Fitting an antibody Fv to the UPF0235 protein DDZ37_03685

The site on this Spirochaetota protein, DDZ37_03685, mixes hydrophobic side chains and exposed backbone with charges of both signs. A binder has to cover the greasy parts without burying polar groups unpaired.

Target sequence: MKRSSSQCWVERGTAIVRDDLDAKLRYLGPALRQEKEGTVLAVTVLPHASQNVVAGFRNGRLLVKVSTAPEKGKANEAVLELVAEFLGIAPSALRLLRGQTSRNKFILLQRIG

Starting Fv: VH: QVQLQQSGSEMARPGASVKLPCKASGDTNTGVLIHWVKQRHGHGPEWIGNILSGTGSTNYAEKFKNKVTLTVDRSSRTVYMHLSRLTSEDSAVYYCTRDDIIVGLTYWGQGTSLTVSS VL: DILMTQTPLSLPVSLGDQASISCRSSQNLLSSYGINFLEWYLQRPGQSPKLLIYKASNRASGVPDRFSGSGSGTDFTLKISRVEAEDLGIYYCFQTRTYRLTFGGGTKLEIK

Modelled complex:
Amino acid sequence: MKRSSSQCWVERGTAIVRDDLDAKLRYLGPALRQEKEGTVLAVTVLPHASQNVVAGFRNGRLLVKVSTAPEKGKANEAVLELVAEFLGIAPSALRLLRGQTSRNKFILLQRIG
Amino acid sequence: QVQLQQSGSEMARPGASVKLPCKASGDTNTGVLIHWVKQRHGHGPEWIGNILSGTGSTNYAEKFKNKVTLTVDRSSRTVYMHLSRLTSEDSAVYYCTRDDIIVGLTYWGQGTSLTVSS
Amino acid sequence: DILMTQTPLSLPVSLGDQASISCRSSQNLLSSYGINFLEWYLQRPGQSPKLLIYKASNRASGVPDRFSGSGSGTDFTLKISRVEAEDLGIYYCFQTRTYRLTFGGGTKLEIK
Repeated sequence: MKRSSSQCWVERGTAIVRDDLDAKLRYLGPALRQEKEGTVLAVTVLPHASQNVVAGFRNGRLLVKVSTAPEKGKANEAVLELVAEFLGIAPSALRLLRGQTSRNKFILLQRIG
Repeated sequence: QVQLQQSGSEMARPGASVKLPCKASGDTNTGVLIHWVKQRHGHGPEWIGNILSGTGSTNYAEKFKNKVTLTVDRSSRTVYMHLSRLTSEDSAVYYCTRDDIIVGLTYWGQGTSLTVSS
Repeated sequence: DILMTQTPLSLPVSLGDQASISCRSSQNLLSSYGINFLEWYLQRPGQSPKLLIYKASNRASGVPDRFSGSGSGTDFTLKISRVEAEDLGIYYCFQTRTYRLTFGGGTKLEIK
């Protein structure tokens, strides 16, 4: 019964949340780079998409589609929010390191735990 | 075990500035995310902003971006919250708290009680 | 910013009662990847807040299983199955869905 497993679900949910993050970070591996600031995610942004989505990789960069117009600030926030949502972490934990005015962006990933 | 050490009480006059410390102890990690929270007596908490201690990169709530500056001294592993042009509205308890990032705000300082009065 | 509304403002109980606290957000806290960015905190008198629940339904380490969180999207509930004296205080919901984080106004759990 689903209710009888709720305590198991919560413990499995906690383990699943951490395991899911590890799997997502492994998936992001092709676009991850180690820099002096820390681990950096290289992203290429396609604006004017029908939905916000992580769309795989192109040329060693994470391809991210956003529905937001190409205005600098709005696109940047949408990209950070999408990446944070993908990772299951709060958007305020991410930083845009470089590429504020470019479709090629670099996002600083915080150390977790 | 992680602990965040804050000063217990601070007093200031209107118009002055203060600098509130938050020092991590027992922490082997660098580059932690520290949030600051304001709580006036009889009110709920308000999120002020956060700082990534490894880079000094900050985010602020709109309400506080012209009142508060967050800084870090990496050598002492201390984050500081600077409040300027103090008024009685700034009298509150100020908490610093460390974000686990996955779990949330798991480690809290004891809070600094700031009193701004003539 | 996302407005967080808690009800009731005050919840008088007897020890051993079940308690139920509601939190409503002005915007959807459910991400497209199925995560609700909603947390619950307890602040006992004279203490710092303590994390109880994260991602709407996960208990933080050391939190007794009499605490449970539920809900999704814009409506969330914290339940305490058997209130104990140590559970008294003010409960806050907290959203981390957006770049600017916000607390709810609080619900005071107190003895009748």

All structures and binding effects here come from computation, not experiment. H: and L: mark the binder's heavy and light chains, each numbered sequentially, and unprefixed residues belong to the target. Each mutant is built on and compared with the template, the best design so far.

Initially, H:I101 and H:I102 lie against a hydrophobic patch that includes L21, I89 and I112. H:N50 and H:S57 hydrogen-bond to R95, while L:S31, L:Y33 and L:R97 gather around the helical residue E85.

The first mutant combines H:S57→M, L:F37→N, L:S57→Y and L:T98→V and is predicted to be strongly deleterious. No reliable binding mode emerges. Methionine lacks the hydroxyl that H:S57 offers R95, and asparagine removes the ring covering G88, I89 and A90. Either could matter more than the two peripheral changes.

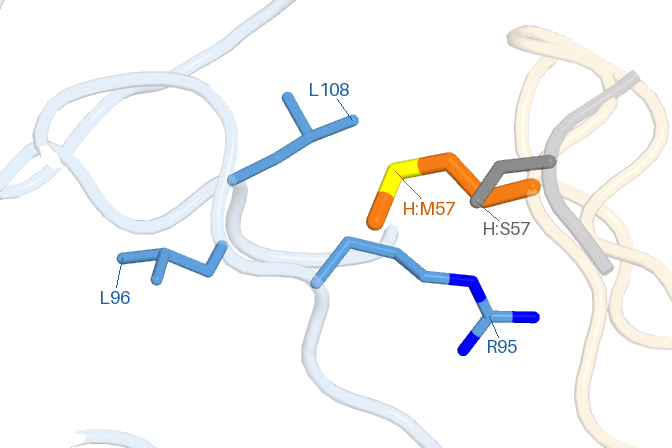
H:S57→M near R95, L96 and L108, overlaid on the template's pose, with the old side chain gray, the new one orange and target residues blue, as in all close-ups. Each close-up shows one of several predicted models, with close polar atoms joined by dashes; a bond that most other predictions lack is treated as absent in the text.

H:S53→I with H:G54→S, in CDR-H2, is predicted to be beneficial and becomes the template. Neither position holds a lasting contact before or after, and H:D100 loses its backbone hydrogen bond to G113. The contacts do not explain the gain, though replacing glycine might stiffen the loop.

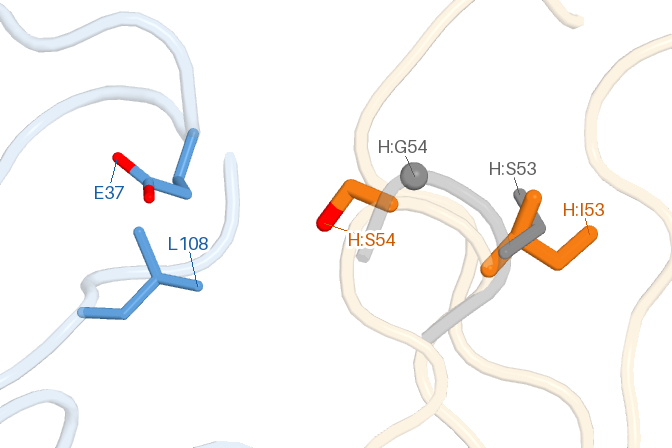
H:S53→I and H:G54→S, with E37 and L108.

Pairing H:I101→V with L:Y54→G is predicted to be severely damaging, and the complex becomes uncertain. In the template, H:I101 sits against I89, Q110 and I112, and the framework residue L:Y54 against V17. Both mutations remove packing surface, a plausible cause.

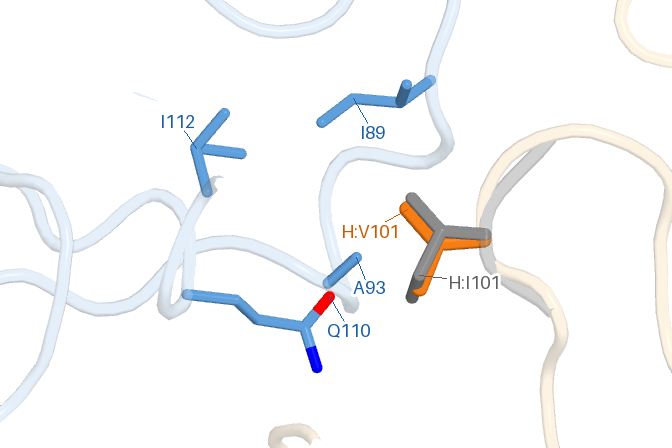
H:I101→V among I89, A93, Q110 and I112.

For H:L33→M with H:D100→A, the predicted effect is deleterious. Methionine reaches beyond A93 to S92 and Q110, while alanine gives up a faint contact with I112. L:I35 meets G88, but the hydrogen bonds from H:N50 to the S92 backbone and from the H:S57 backbone to R95 disappear. The extra packing may not repay them.

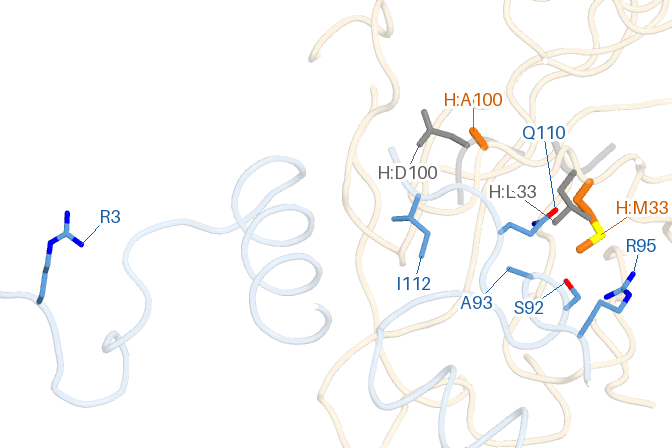
H:L33→M and H:D100→A, with S92, A93, R95, Q110 and I112.

H:N29→Y, H:T55→H, H:S57→W and L:F37→W together are predicted to be highly damaging. The mutant has no dependable placement. Larger rings may crowd the places where H:T55 meets E37, H:S57 bonds to R95 and L:F37 covers the G88 loop, but their effects cannot be separated.

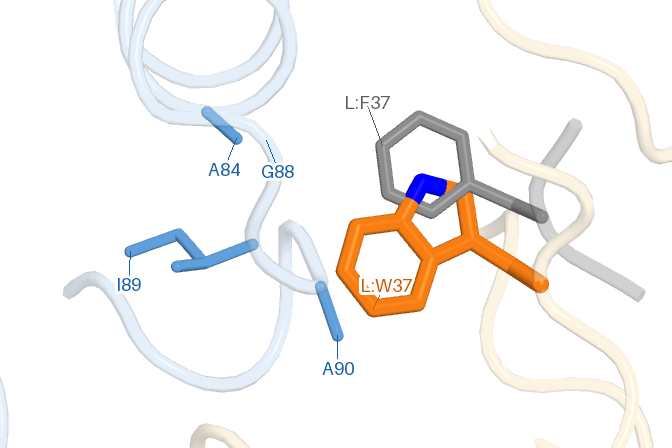
L:F37→W beside A84, G88, I89 and A90.

With L:Y33→E and L:Y54→F, the prediction is strongly deleterious, and the docking is unresolved. L:Y33 in CDR-L1 lies against E85 and F86, so glutamate would trade aromatic packing for likely repulsion. Phenylalanine keeps a ring for V17 but loses the hydroxyl.

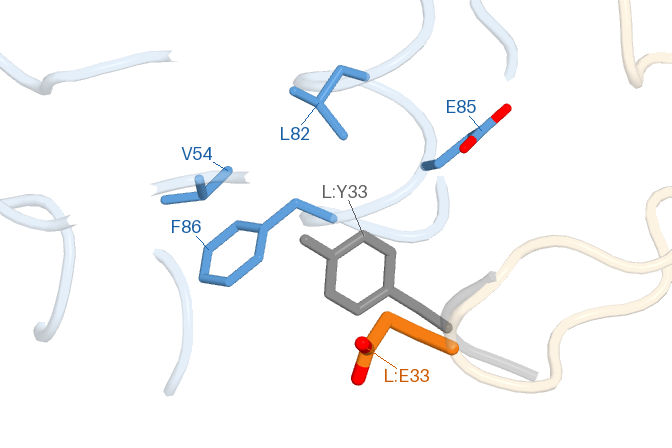
L:Y33→E near V54, L82, E85 and F86, overlaid on the template's pose.

The combination of H:S54→H and L:Y54→D is predicted to be very damaging. Again the Fv finds no convincing position. H:S54 has no persistent target partner, so suspicion falls on exchanging the ring against V17 for a short, charged side chain.

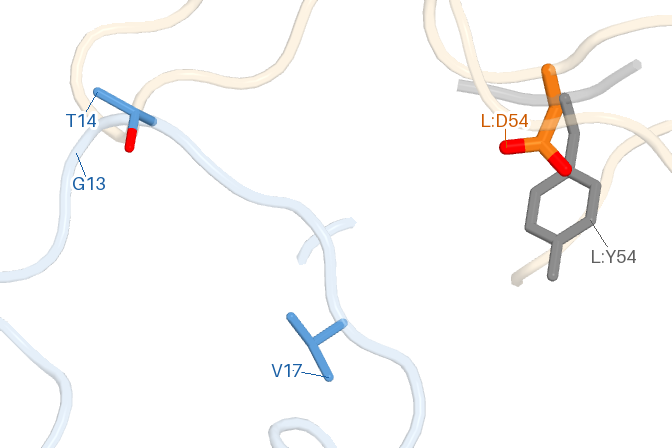
L:Y54→D near G13, T14 and V17.

L:Y99→R, alone in CDR-L3, is predicted to be advantageous and is carried forward. Arginine gives up the tyrosine's packing with E81 and S92, keeps L80 and P91, and adds hydrogen bonds to the backbone of P91 and L94. A long chain tipped with donors suits exposed carbonyls, apparently enough to outweigh the like charge of nearby R95.

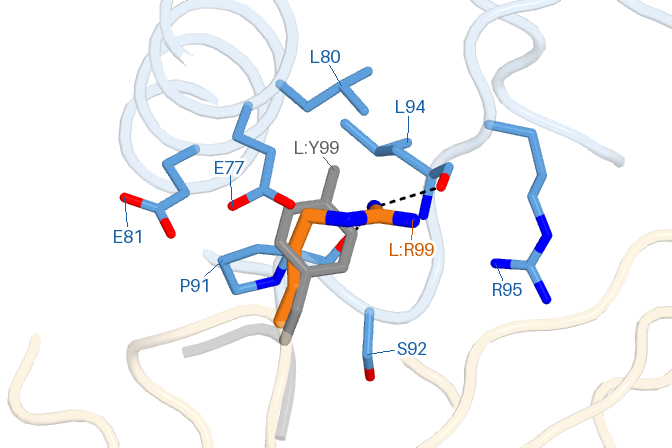
L:Y99→R among E77, L80, E81, P91, S92, L94 and R95.

H:D99→E in CDR-H3 is predicted to be neutral, so the template stands. The longer acid grazes A90, S92, A93 and Q110, where aspartate has no regular contact. H:L52 gains L108 while H:I102 loses I112, perhaps an even trade.

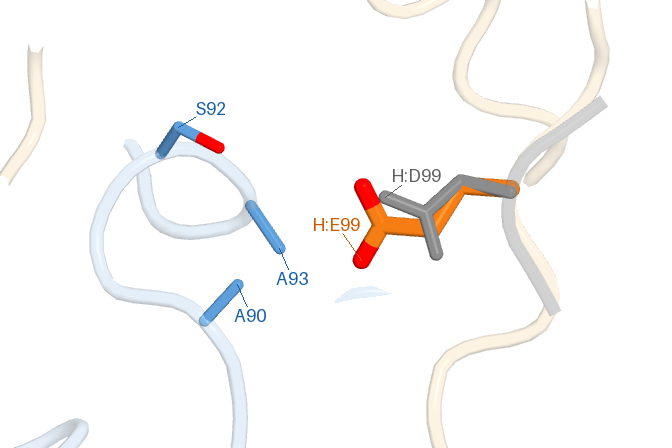
H:D99→E near A90, S92 and A93.

A large deleterious effect is predicted for H:T30→F, H:G31→A, L:F37→L and L:R97→K together. No trustworthy complex results. The heavy-chain positions only brush R111 in the template, whereas L:F37 spans E85 and the G88 loop and L:R97 forms a salt bridge with E85. Leucine and lysine retain greasiness and charge, respectively, but may lack the shape needed.

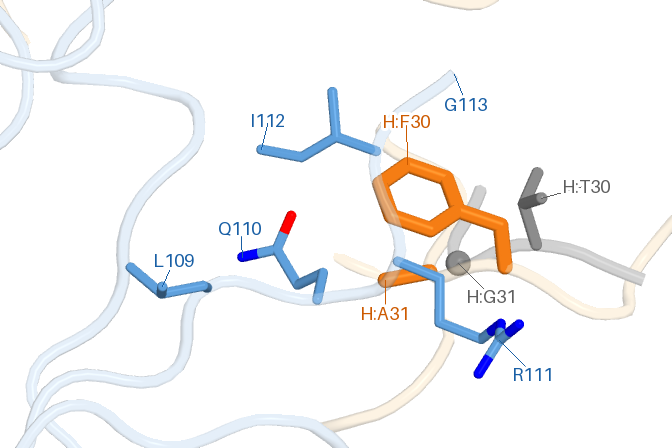
H:T30→F and H:G31→A beside L109 through G113, overlaid on the template's pose.

H:L33→V with L:L101→P is predicted to be tolerated, without a gain, and is not adopted. Valine keeps A93 and adds packing and a backbone hydrogen bond with Q110, while proline settles against S92. H:N29 and H:G31 engage R111, and H:L52 reaches L108. These gains may be offset as H:I102 releases I112 and L:F37 releases I89 and A90.

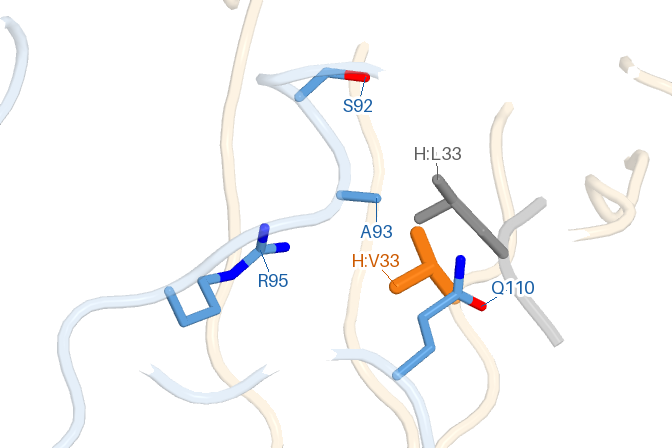
H:L33→V in the double mutant, with S92, A93, R95 and Q110.

On its own, H:L33→V is predicted to be strongly damaging. The shorter side chain leaves A93 for Q110, and H:I102 loses I112, although H:N29 meets R111 and L:Y54 bonds to the T14 backbone. These shifts hardly explain so large a drop. Comparison with the previous mutant suggests that L:P101 compensates for the valine.

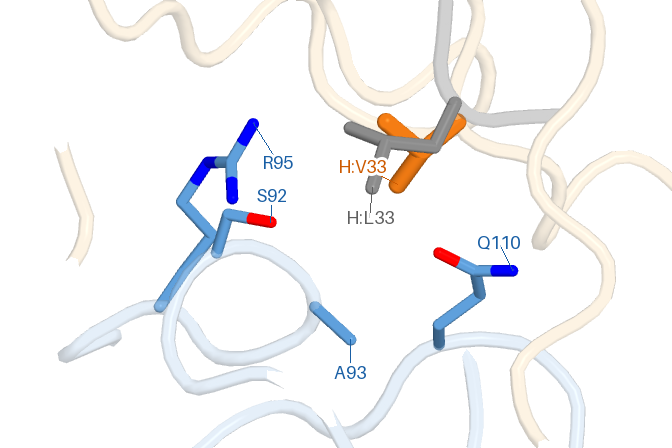
H:L33→V alone, with S92, A93, R95 and Q110.

The set H:L52→E, H:S57→V, L:R59→G and L:T98→V is predicted to be severely deleterious. Its binding geometry is undetermined. Valine removes the hydroxyl beside R95, and glutamate puts charge where leucine rests on Q110. These seem likelier causes than the light-chain positions, which only skim the target.

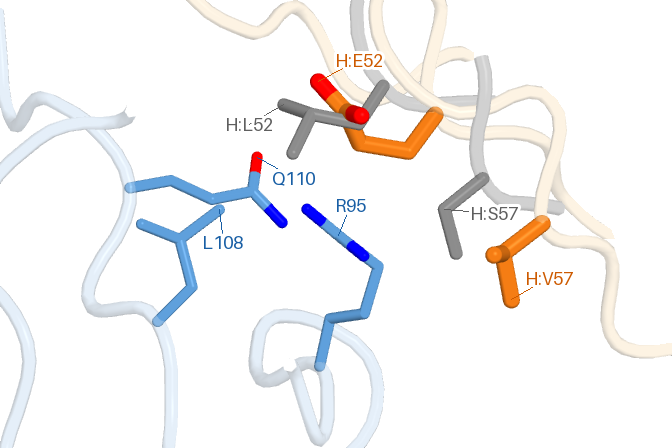
H:S57→V and H:L52→E near R95, L108 and Q110.

L:R97→K with L:L101→I is predicted to do heavy damage, leaving no credible arrangement. L:L101 has only a glancing contact with S92, whereas L:R97 both lies along E85 and pairs with its charge. Lysine may not reproduce arginine's flat, multi-donor grip, though neither mutant containing it isolates the change.

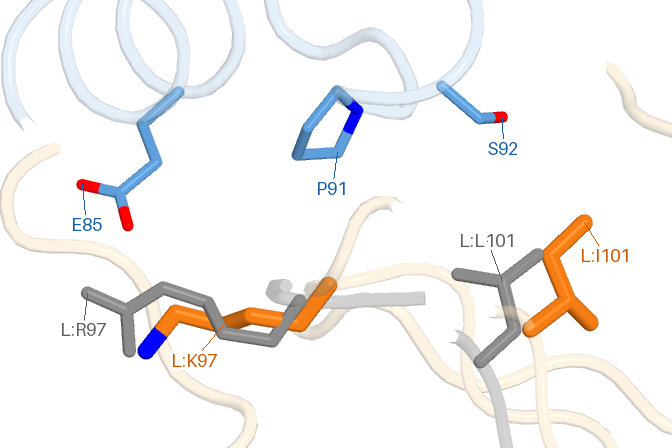
L:R97→K and L:L101→I, with E85, P91 and S92.

Combining H:L33→V, H:D99→E, L:I35→T and L:L101→P is predicted to be beneficial, and the template takes all four. Valine moves from A93 to Q110, glutamate grazes A90, A93 and Q110, threonine loosens the contact with G88, and proline only skims S92. Elsewhere, L:R99 gains a salt bridge with E77, L:Y33 a hydrogen bond to the V54 backbone, and H:L52 contact with L108, while H:I102 loses I112 and L:F37 loses A90. The benefit may come from this resettling, and no single mutation can claim it.

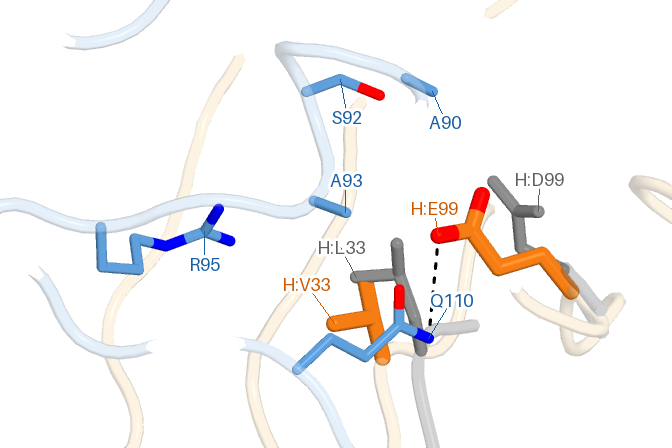
H:L33→V and H:D99→E, with A90, S92, A93, R95 and Q110.

H:T55→L with H:S57→R is predicted to be deleterious and is set aside. Leucine leaves E37 for L97 and L108, and H:L52 loses L108. Arginine keeps the backbone bond to R95 and reaches the backbone of L96 and L97, but the serine's side-chain bond to R95 is gone. That loss, with added positive charge nearby, may outweigh the new contacts.

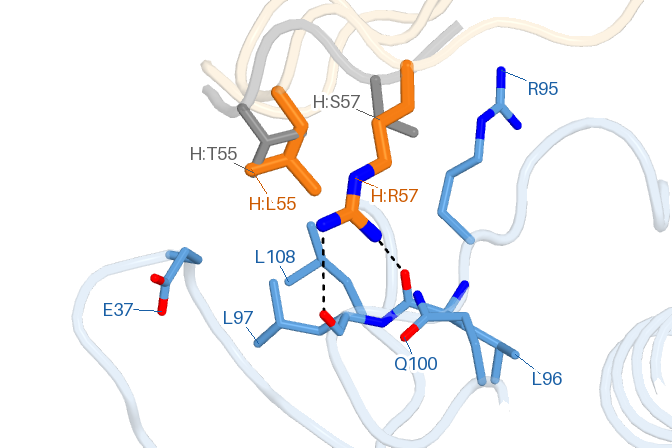
H:T55→L and H:S57→R, with E37, R95, L96, L97, Q100 and L108.

The best design carries H:L33→V, H:S53→I, H:G54→S, H:D99→E, L:I35→T, L:Y99→R and L:L101→P. It is predicted to bind far better than the start, with a confidently modelled interface.

Final Fv: VH: QVQLQQSGSEMARPGASVKLPCKASGDTNTGVVIHWVKQRHGHGPEWIGNILISTGSTNYAEKFKNKVTLTVDRSSRTVYMHLSRLTSEDSAVYYCTREDIIVGLTYWGQGTSLTVSS VL: DILMTQTPLSLPVSLGDQASISCRSSQNLLSSYGTNFLEWYLQRPGQSPKLLIYKASNRASGVPDRFSGSGSGTDFTLKISRVEAEDLGIYYCFQTRTRRPTFGGGTKLEIK

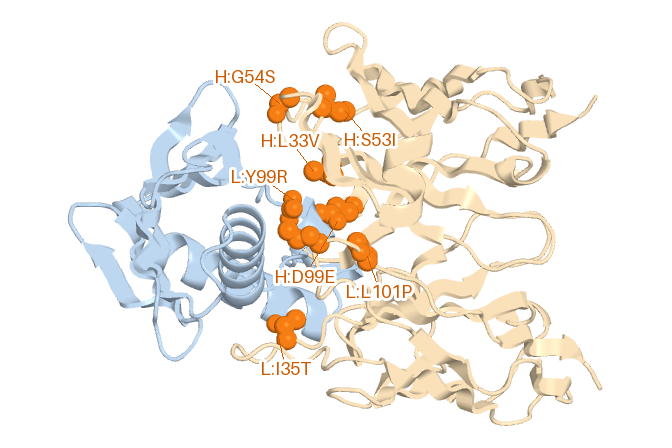
The final complex, with the target pale blue, the binder pale orange and side chains that differ from the start as orange spheres.

For this target, the predictions favor arginine at L:99, reaching E77 and the backbone of P91 and L94, and at L:97, paired with E85. They favor keeping the aromatics L:Y33 against L82, E85 and F86, L:F37 over G88 and I89, and L:Y54 near T14 and V17. Isoleucines at H:101 and H:102 cover the hydrophobic patch, and the small polar H:N50 and H:S57 satisfy R95. Most of this support for keeping residues comes from combined mutations, so individual importance is uncertain.

The predictions also favor H:I53 with H:S54, and H:V33 only when L:P101 accompanies it. They argue against acids at L:33 or L:54, lysine at L:97, and bulky or nonpolar replacements for H:S57.